Scientist: The target is a DUF732 domain-containing protein from Mycobacteriaceae: MNWILRTAALAGVASMALLCGPPAHADDASYIAALDANGVFRSGPPNARLSAGHRFCNQLRSGATVDQVVDAYARRPSFGGPSMVDDLTVNLRPVIDIAQHELCPDTLT

The starting nanobody is: EVQLVESGGGVVQPGGSLRLSCAASGFDISDYLLYWYRQAAGIERELIAAIRFTGKTDYVDSVKGRFTISRDNSENTMYLQMNSLRAEDTGLYYCATADIWLIVDNTAYWGQGTLVTVSS

In silico complex, binder last:
């Protein structure tokens, strides 16, 4: 009798997992909501913000540290002009931290 | 749709002045990096002036003290005031803008360019 009730509870959990669809939607929504709580990070369309977050996660999963990710973007000469190191360092680190917590918590270790 | 439209280019004598405008639509420039580029014939496009996220302005040495980048957020427009113009300033002038997300994607919004001709 206890095994049947516990099996029914596990079936309920499995049904919730099946109803979630692609897992990225729930994590994506919480990531966007966290960015929206910060005015500077709510600029740009949601798809651009999601793409950046997933790119950060891919870089961290490939073995980069957070500091290495920040430094690589901050030093990139995208426009061939003045250094953006200070601006990107200040703004990019909090965004990567939000991405780690909402999109790729496996990278927090 | 997102648009940047430059205006104010023209023909001017050496030592003269021009004010370029770059009107933005489809987004709010207040959260964007703001750039002016120029391109002379046969040369790659060069960054000449920027407004950073902090609001601090930067210039290449060749235009320092002569050019001033500015913005008016209420008009969603940025400007380039060009004084003491020289023949070497002749070229197409482009405005460009990016937020943090466009920079991460290695892209920006660009205008079509406005021609400045400094002719004696």
């Amino acid at each position: 009798m206890n095994w049947i009730l516990r099996t029914a509870a596990l079936a309920g959990v499995a049904s919730m997992a099946l109803l979630c669809g692609p897992p990225a939607h729930a994590d994506d929504a919480s990531y966007i909501a966290a960015l929206d709580a910060n005015g500077v990070f709510r600029s740009g369309p949601p798809n651009a913000r999601l793409s950046a977050g997933h790119r950060f996660c891919n870089q961290l999963r490939s073995g980069a540290t957070v500091d290495q990710v920040v430094d690589a973007y901050a030093r990139r000469p995208s426009f061939g002009g003045p250094s953006m190191v200070d601006d990107l360092t200040v703004n990019l680190r909090p965004v990567i931290d939000i991405a780690q917590h909402e999109l790729c918590p496996d990278t927090l270790t | 749709e997102v648009q940047l439209v430059e205006s104010g280019g023209g023909v001017v004598q050496p030592g003269g002045s021009l004010r370029l405008s770059c009107a933005a639509s489809g987004f709010d420039i207040s959260d964007y990096l703001l750039y002016w580029y120029r391109q002379a014939a046969g040369i790659e496009r060069e960054l000449i002036a920027a407004i950073r996220f902090t609001g601090k302005t930067d210039y290449v040495d060749s235009v320092k003290g002569r050019f001033t980048i500015s913005r008016d957020n209420s008009e969603n427009t940025m400007y380039l005031q060009m004084n003491s113009l020289r023949a070497e300033d002749t070229g197409l002038y482009y405005c460009a803008t990016a937020d943090i997300w466009l920079i991460v994607d290695n892209t920006a919004y660009w205008g079509q360019g406005t021609l400045v001709t400094v002719s004696s």

All structures and binding outcomes here are computed from predicted interfaces rather than measured.

Numbering each chain sequentially, the first mutation is R52L in the binder's CDR2, where arginine only grazes target S83 and D87. What happens?

Colleague: It is predicted to be tolerated, and the starting design remains our template, the best so far. Leucine rests against target D87, apparently exchanging one modest contact for another.

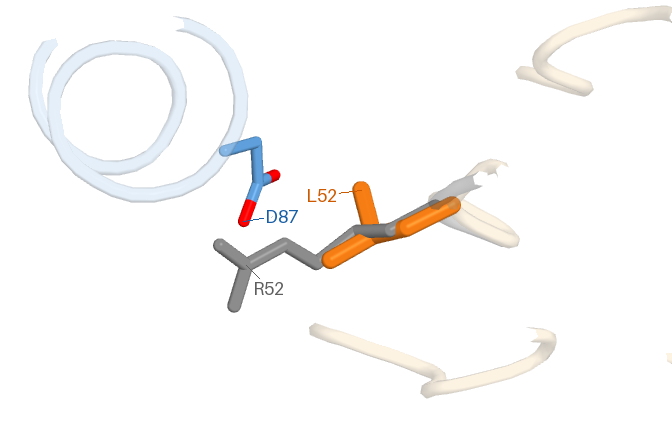
R52L beside target D87, with the old side chain in gray, the new one in orange and the target's residues in blue. Throughout, dashed lines are the polar contacts of just the one model drawn; the text follows the consensus of the predictions, so the two can differ.

Scientist: In CDR3, N106 lightly brushes target R76 and S78. How does N106D fare?

Colleague: It comes out behind in the prediction, with no reliable placement on the target. An acid near an arginine might seem attractive, so the contacts don't explain the loss.

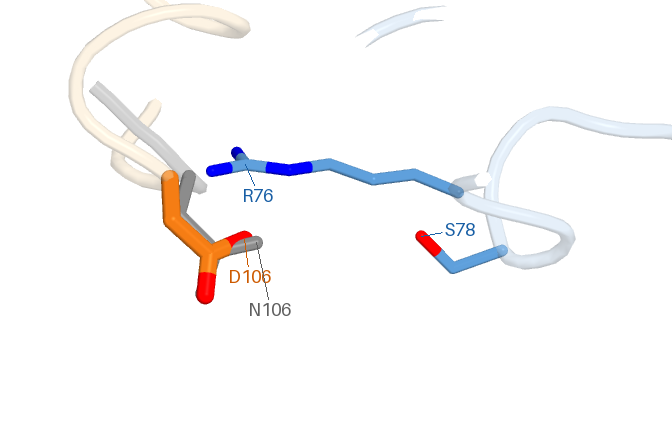
N106D with target R76 and S78.

Scientist: What about Y35H in CDR1? The tyrosine lies against target F79.

Colleague: The modelled interface deteriorates, and the variant's position is uncertain. Histidine is smaller and more polar, which probably makes it a poorer partner for that phenylalanine ring.

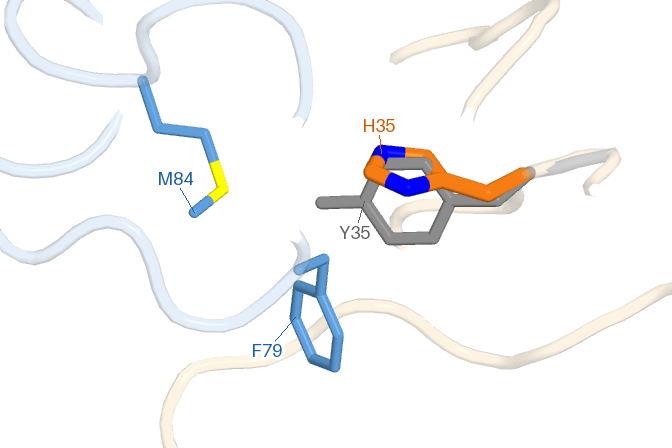
Y35H laid onto the template's pose, near target F79 and M84.

Scientist: Nearby, binder Y32 makes only glancing contact with target G44. What does Y32R do?

Colleague: That variant is less likely to bind, by the model, and yields no trustworthy complex. So slight a contact hardly accounts for this, though the ring may help shape CDR1.

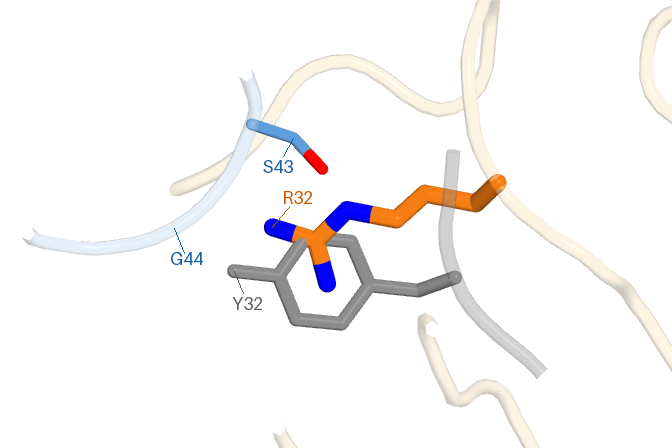
Y32R with target S43 and G44.

Scientist: V104 in CDR3 sits against target F56 and Y73, and its backbone hydrogen-bonds to R55 and R76. What comes of V104I?

Colleague: Predicted affinity increases, and this becomes the template. Isoleucine keeps both aromatic contacts and the bond to R76, and also reaches target L92. Its extra carbon plausibly fills a hydrophobic pocket more fully. Other contacts shift too: binder Y37 and N106 gain hydrogen bonds to the target backbone at G80 and P77, respectively, while binder I100 leaves L92 and Y35 leaves F79.

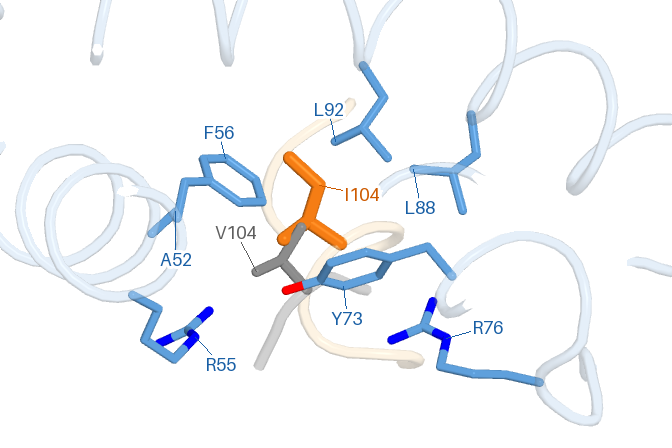
V104I among target F56, Y73, R76 and L92.

Scientist: D58 in CDR2 has no consistent partner on the target. How does D58Q compare with the new template?

Colleague: They finish about level in the prediction, so D58 stays. Glutamine meets target S83 and hydrogen-bonds to its side chain and backbone, while binder Y35 and L47 pick up target G80. The new bonds may only repay the cost of taking polar groups out of water.

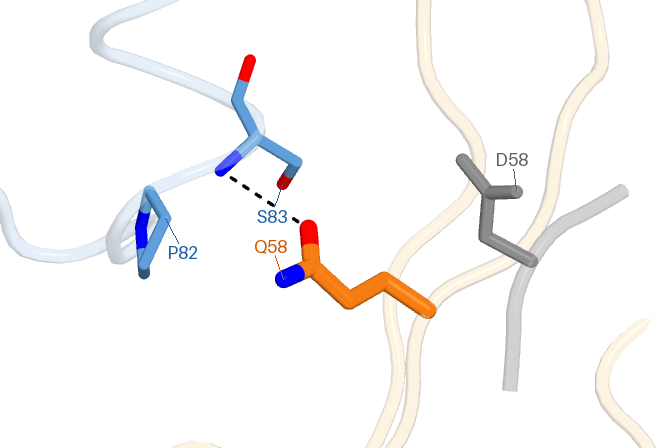
D58Q beside target P82 and S83.

Scientist: W101 in CDR3 nestles among target L35, F41, R49, A52 and V95, and hydrogen-bonds to the backbone of F41 and S43. What is the result of W101D?

Colleague: It is predicted to be severely damaging, and no dependable binding mode emerges. A short, charged aspartate presumably cannot fill the largely nonpolar space that the indole ring occupies.

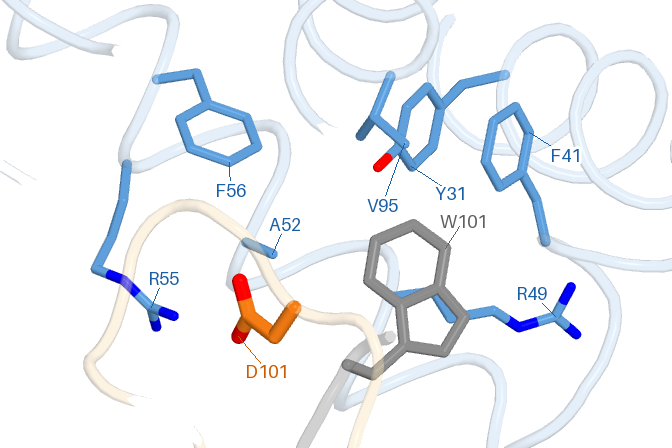
W101D laid onto the template's pose, among target F41, R49, A52 and V95.

Scientist: In the current template, binder R52 forms salt bridges with target D86 and D87. What about R52M?

Colleague: Predicted affinity is essentially unchanged, and the template stands. Methionine lies along target S83, M84 and D87, and the backbones of binder F53 and T54 gain hydrogen bonds to D87. These gains seem to offset the loss of the salt bridges and some contacts elsewhere.

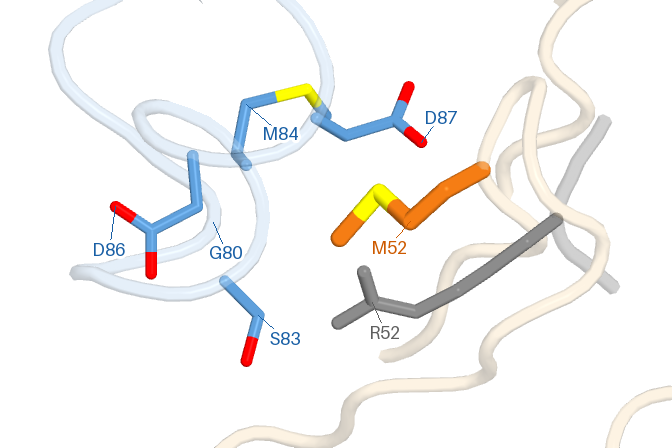
R52M with target S83, M84, D86 and D87.

Scientist: And W101E, replacing the tryptophan that sits among target L35, F41, R49, A52 and V95?

Colleague: It falls far behind in the prediction and cannot be placed with confidence. Glutamate is longer than aspartate, but it likely has the same problem: a charge where a broad ring fits. Having target R49 nearby does not appear to compensate.

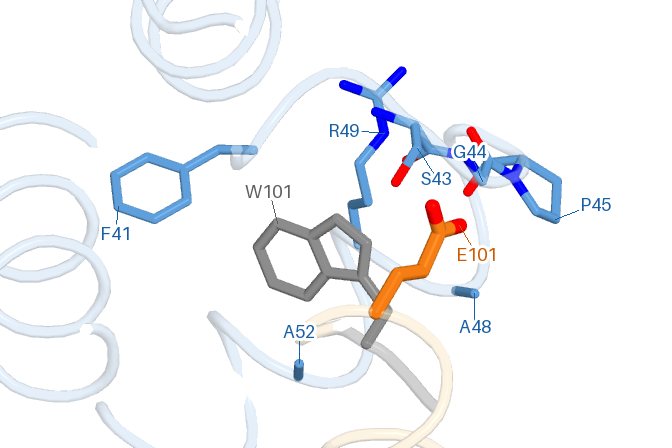
W101E laid onto the template's pose, near target F41, S43, R49 and A52.

Scientist: D99 in CDR3 touches target S43 and hydrogen-bonds to it. How does D99H turn out?

Colleague: The modelled interface deteriorates sharply, leaving no credible arrangement to inspect. Aspartate is a compact hydrogen-bond acceptor, and a bulkier ring may be unable to meet the serine with the same geometry.

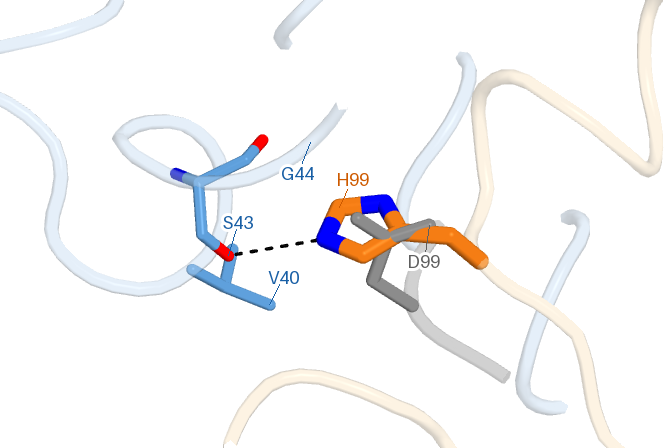
D99H beside target V40, S43 and G44.

Scientist: Binder I104 contacts target F56, Y73 and L92, with its backbone bonded to R76. What happens with I104Q?

Colleague: Predicted affinity decreases steeply, and the complex is too uncertain to read. Glutamine would bring a polar amide among aromatic and aliphatic side chains. Together with isoleucine's advantage over valine, that suggests this pocket rewards added bulk when it is nonpolar.

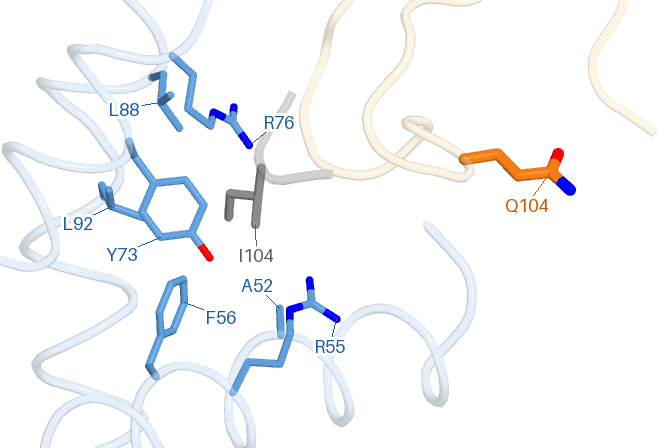
I104Q laid onto the template's pose, among target F56, Y73 and L92.

Scientist: Binder N106 now leans on target R76 and hydrogen-bonds to the backbone of P77. What does N106E give?

Colleague: A variant far less likely to bind, by the model, with no settled position. Asparagine can donate a hydrogen bond to a backbone carbonyl, which a carboxylate cannot. But aspartate also loses ground in a template lacking that bond, so the broader inference is that negative charge suits this spot poorly.

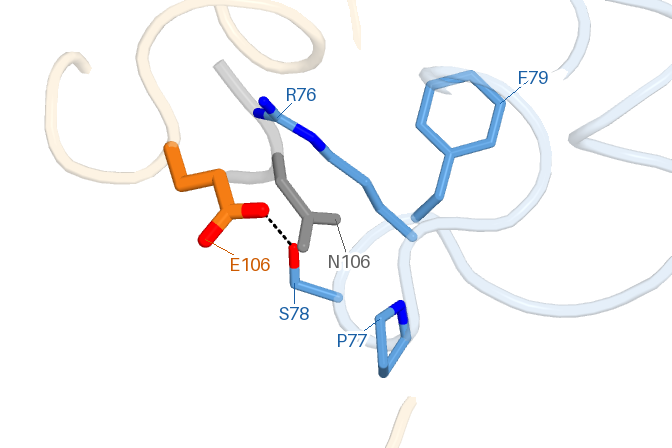
N106E with target R76, P77, S78 and F79.

Scientist: In CDR1, L33 rests against target D87. How about L33S?

Colleague: The mutation is predicted to be highly damaging, and the binder finds no convincing fit. The D87 contact alone doesn't explain that. Leucine touches target M84 in the starting design, so it may supply nonpolar bulk to this area that serine lacks.

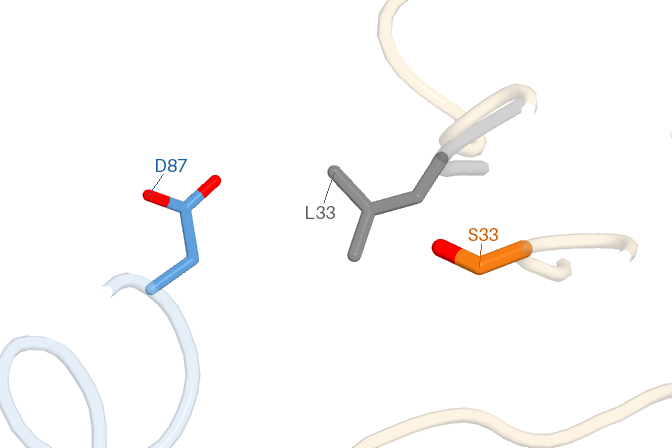
L33S beside target D87.

Scientist: T54 in CDR2 makes no lasting contact with the target. What is the effect of T54S?

Colleague: It comes out ahead in the prediction and joins V104I in the template. Serine has no steady partner either. Elsewhere, binder L47 gains target G80 and binder I100 gains target V40, while binder Y35 loses target M84. Removing a methyl group may let the loop settle differently, but the contacts offer no direct explanation.

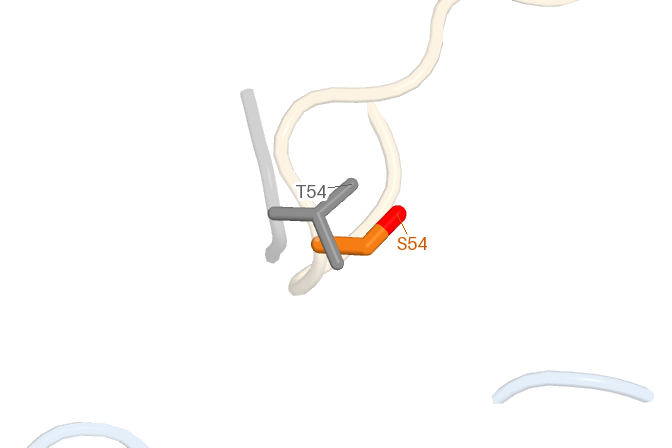
T54S, with no target residue close enough to be drawn.

Scientist: On this template, binder D58 just skims target S83. How does D58Q do here?

Colleague: The modelled interface holds about steady, so the mutation is not carried forward. Glutamine also makes only marginal contact with S83. In both backgrounds, there seems little to choose between the acid and the amide.

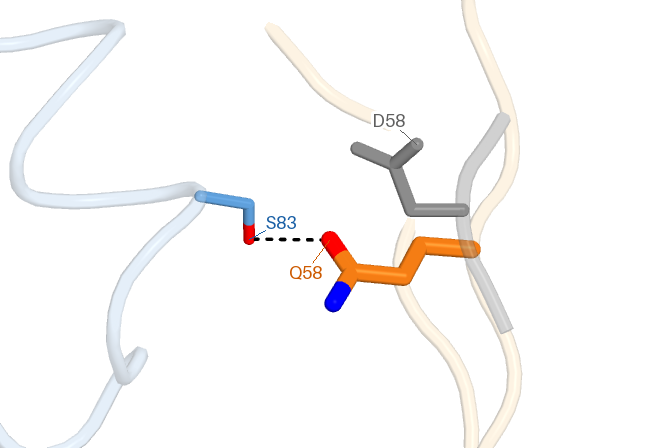
D58Q near target S83.

Scientist: Binder R52 currently lies against target S83 and D87 and forms a salt bridge with D86. What about R52S?

Colleague: It is predicted to be advantageous, and the variant becomes the template. Serine tucks against target M84 and D87 and hydrogen-bonds to D87. Binder L33 moves from D87 to target M84 and L88, and binder Y35 gains a bond to the backbone of target F79 as binder Y37 loses its hold there. Since leucine and methionine make little difference, albeit on earlier templates, simply removing arginine is probably not enough. A small polar residue may let this target helix sit closer.

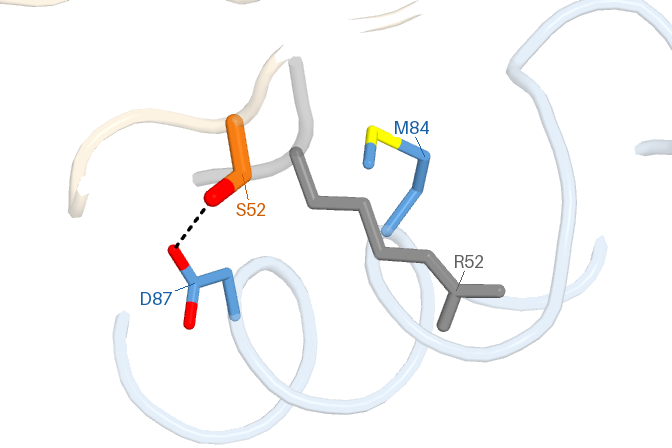
R52S beside target M84 and D87, with the old binder laid onto the new pose.

Scientist: With binder L33 now against target M84 and L88, how does L33K fare?

Colleague: Predicted affinity decreases greatly, so leucine stays. There is no reliable structure for the variant, but lysine would put a charge beside two hydrophobic side chains. That reading agrees with the serine result: the position appears to need nonpolar bulk.

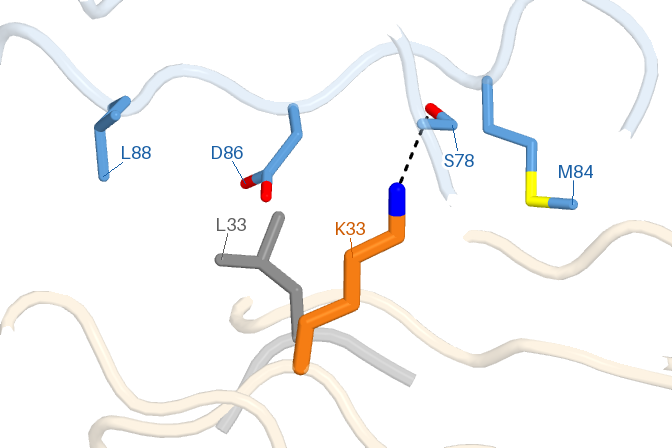
L33K with target S78, M84, D86 and L88.

Scientist: Which design is best overall?

Colleague: The one carrying R52S+T54S+V104I, which comes out far ahead of the start in the prediction, although its modelled interface is only moderately confident. Its sequence is: EVQLVESGGGVVQPGGSLRLSCAASGFDISDYLLYWYRQAAGIERELIAAISFSGKTDYVDSVKGRFTISRDNSENTMYLQMNSLRAEDTGLYYCATADIWLIIDNTAYWGQGTLVTVSS

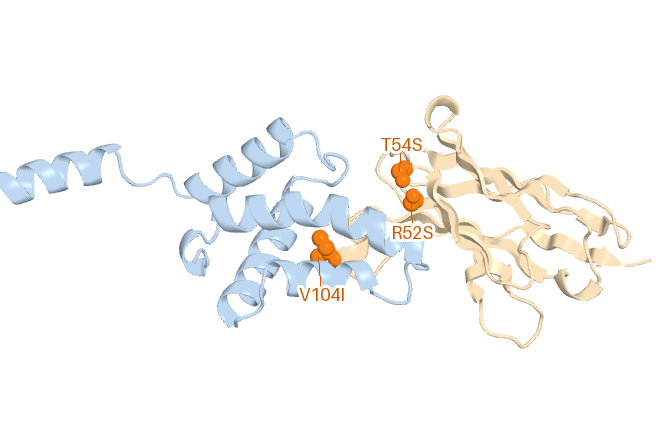
The whole final complex, with the target in pale blue, the binder in pale orange and the side chains of R52S+T54S+V104I as orange spheres.

Scientist: So what does this target want from a binder?

Colleague: The predictions favor a hydrophobic core supplied by CDR3. Binder W101 sets a large ring among target L35, R49, A52 and V95, and binder I104 fits against target F56, Y73 and L92, where isoleucine outranks valine. In CDR1, they favor leucine at 33 against target M84 and L88, and tyrosine at 35 against target F79.

Around that core, they favor compact polar residues: binder D99 bonding to target S43, a neutral N106 beside target R76, and serines at 52 and 54, both of which hydrogen-bond to target D87 in the final model. Binder D105 also forms a salt bridge with target R55, though no variant tests it. Binder position 58 accepts either aspartate or glutamine, a reminder that extra hydrogen bonds need not raise predicted affinity.

On the binder, the predictions argue against acids at 101 or 106, glutamine at 104, serine or lysine at 33, histidine at 35 or 99, and arginine at 32. The recurring pattern to avoid is a polar or charged side chain where the target offers a hydrophobic surface.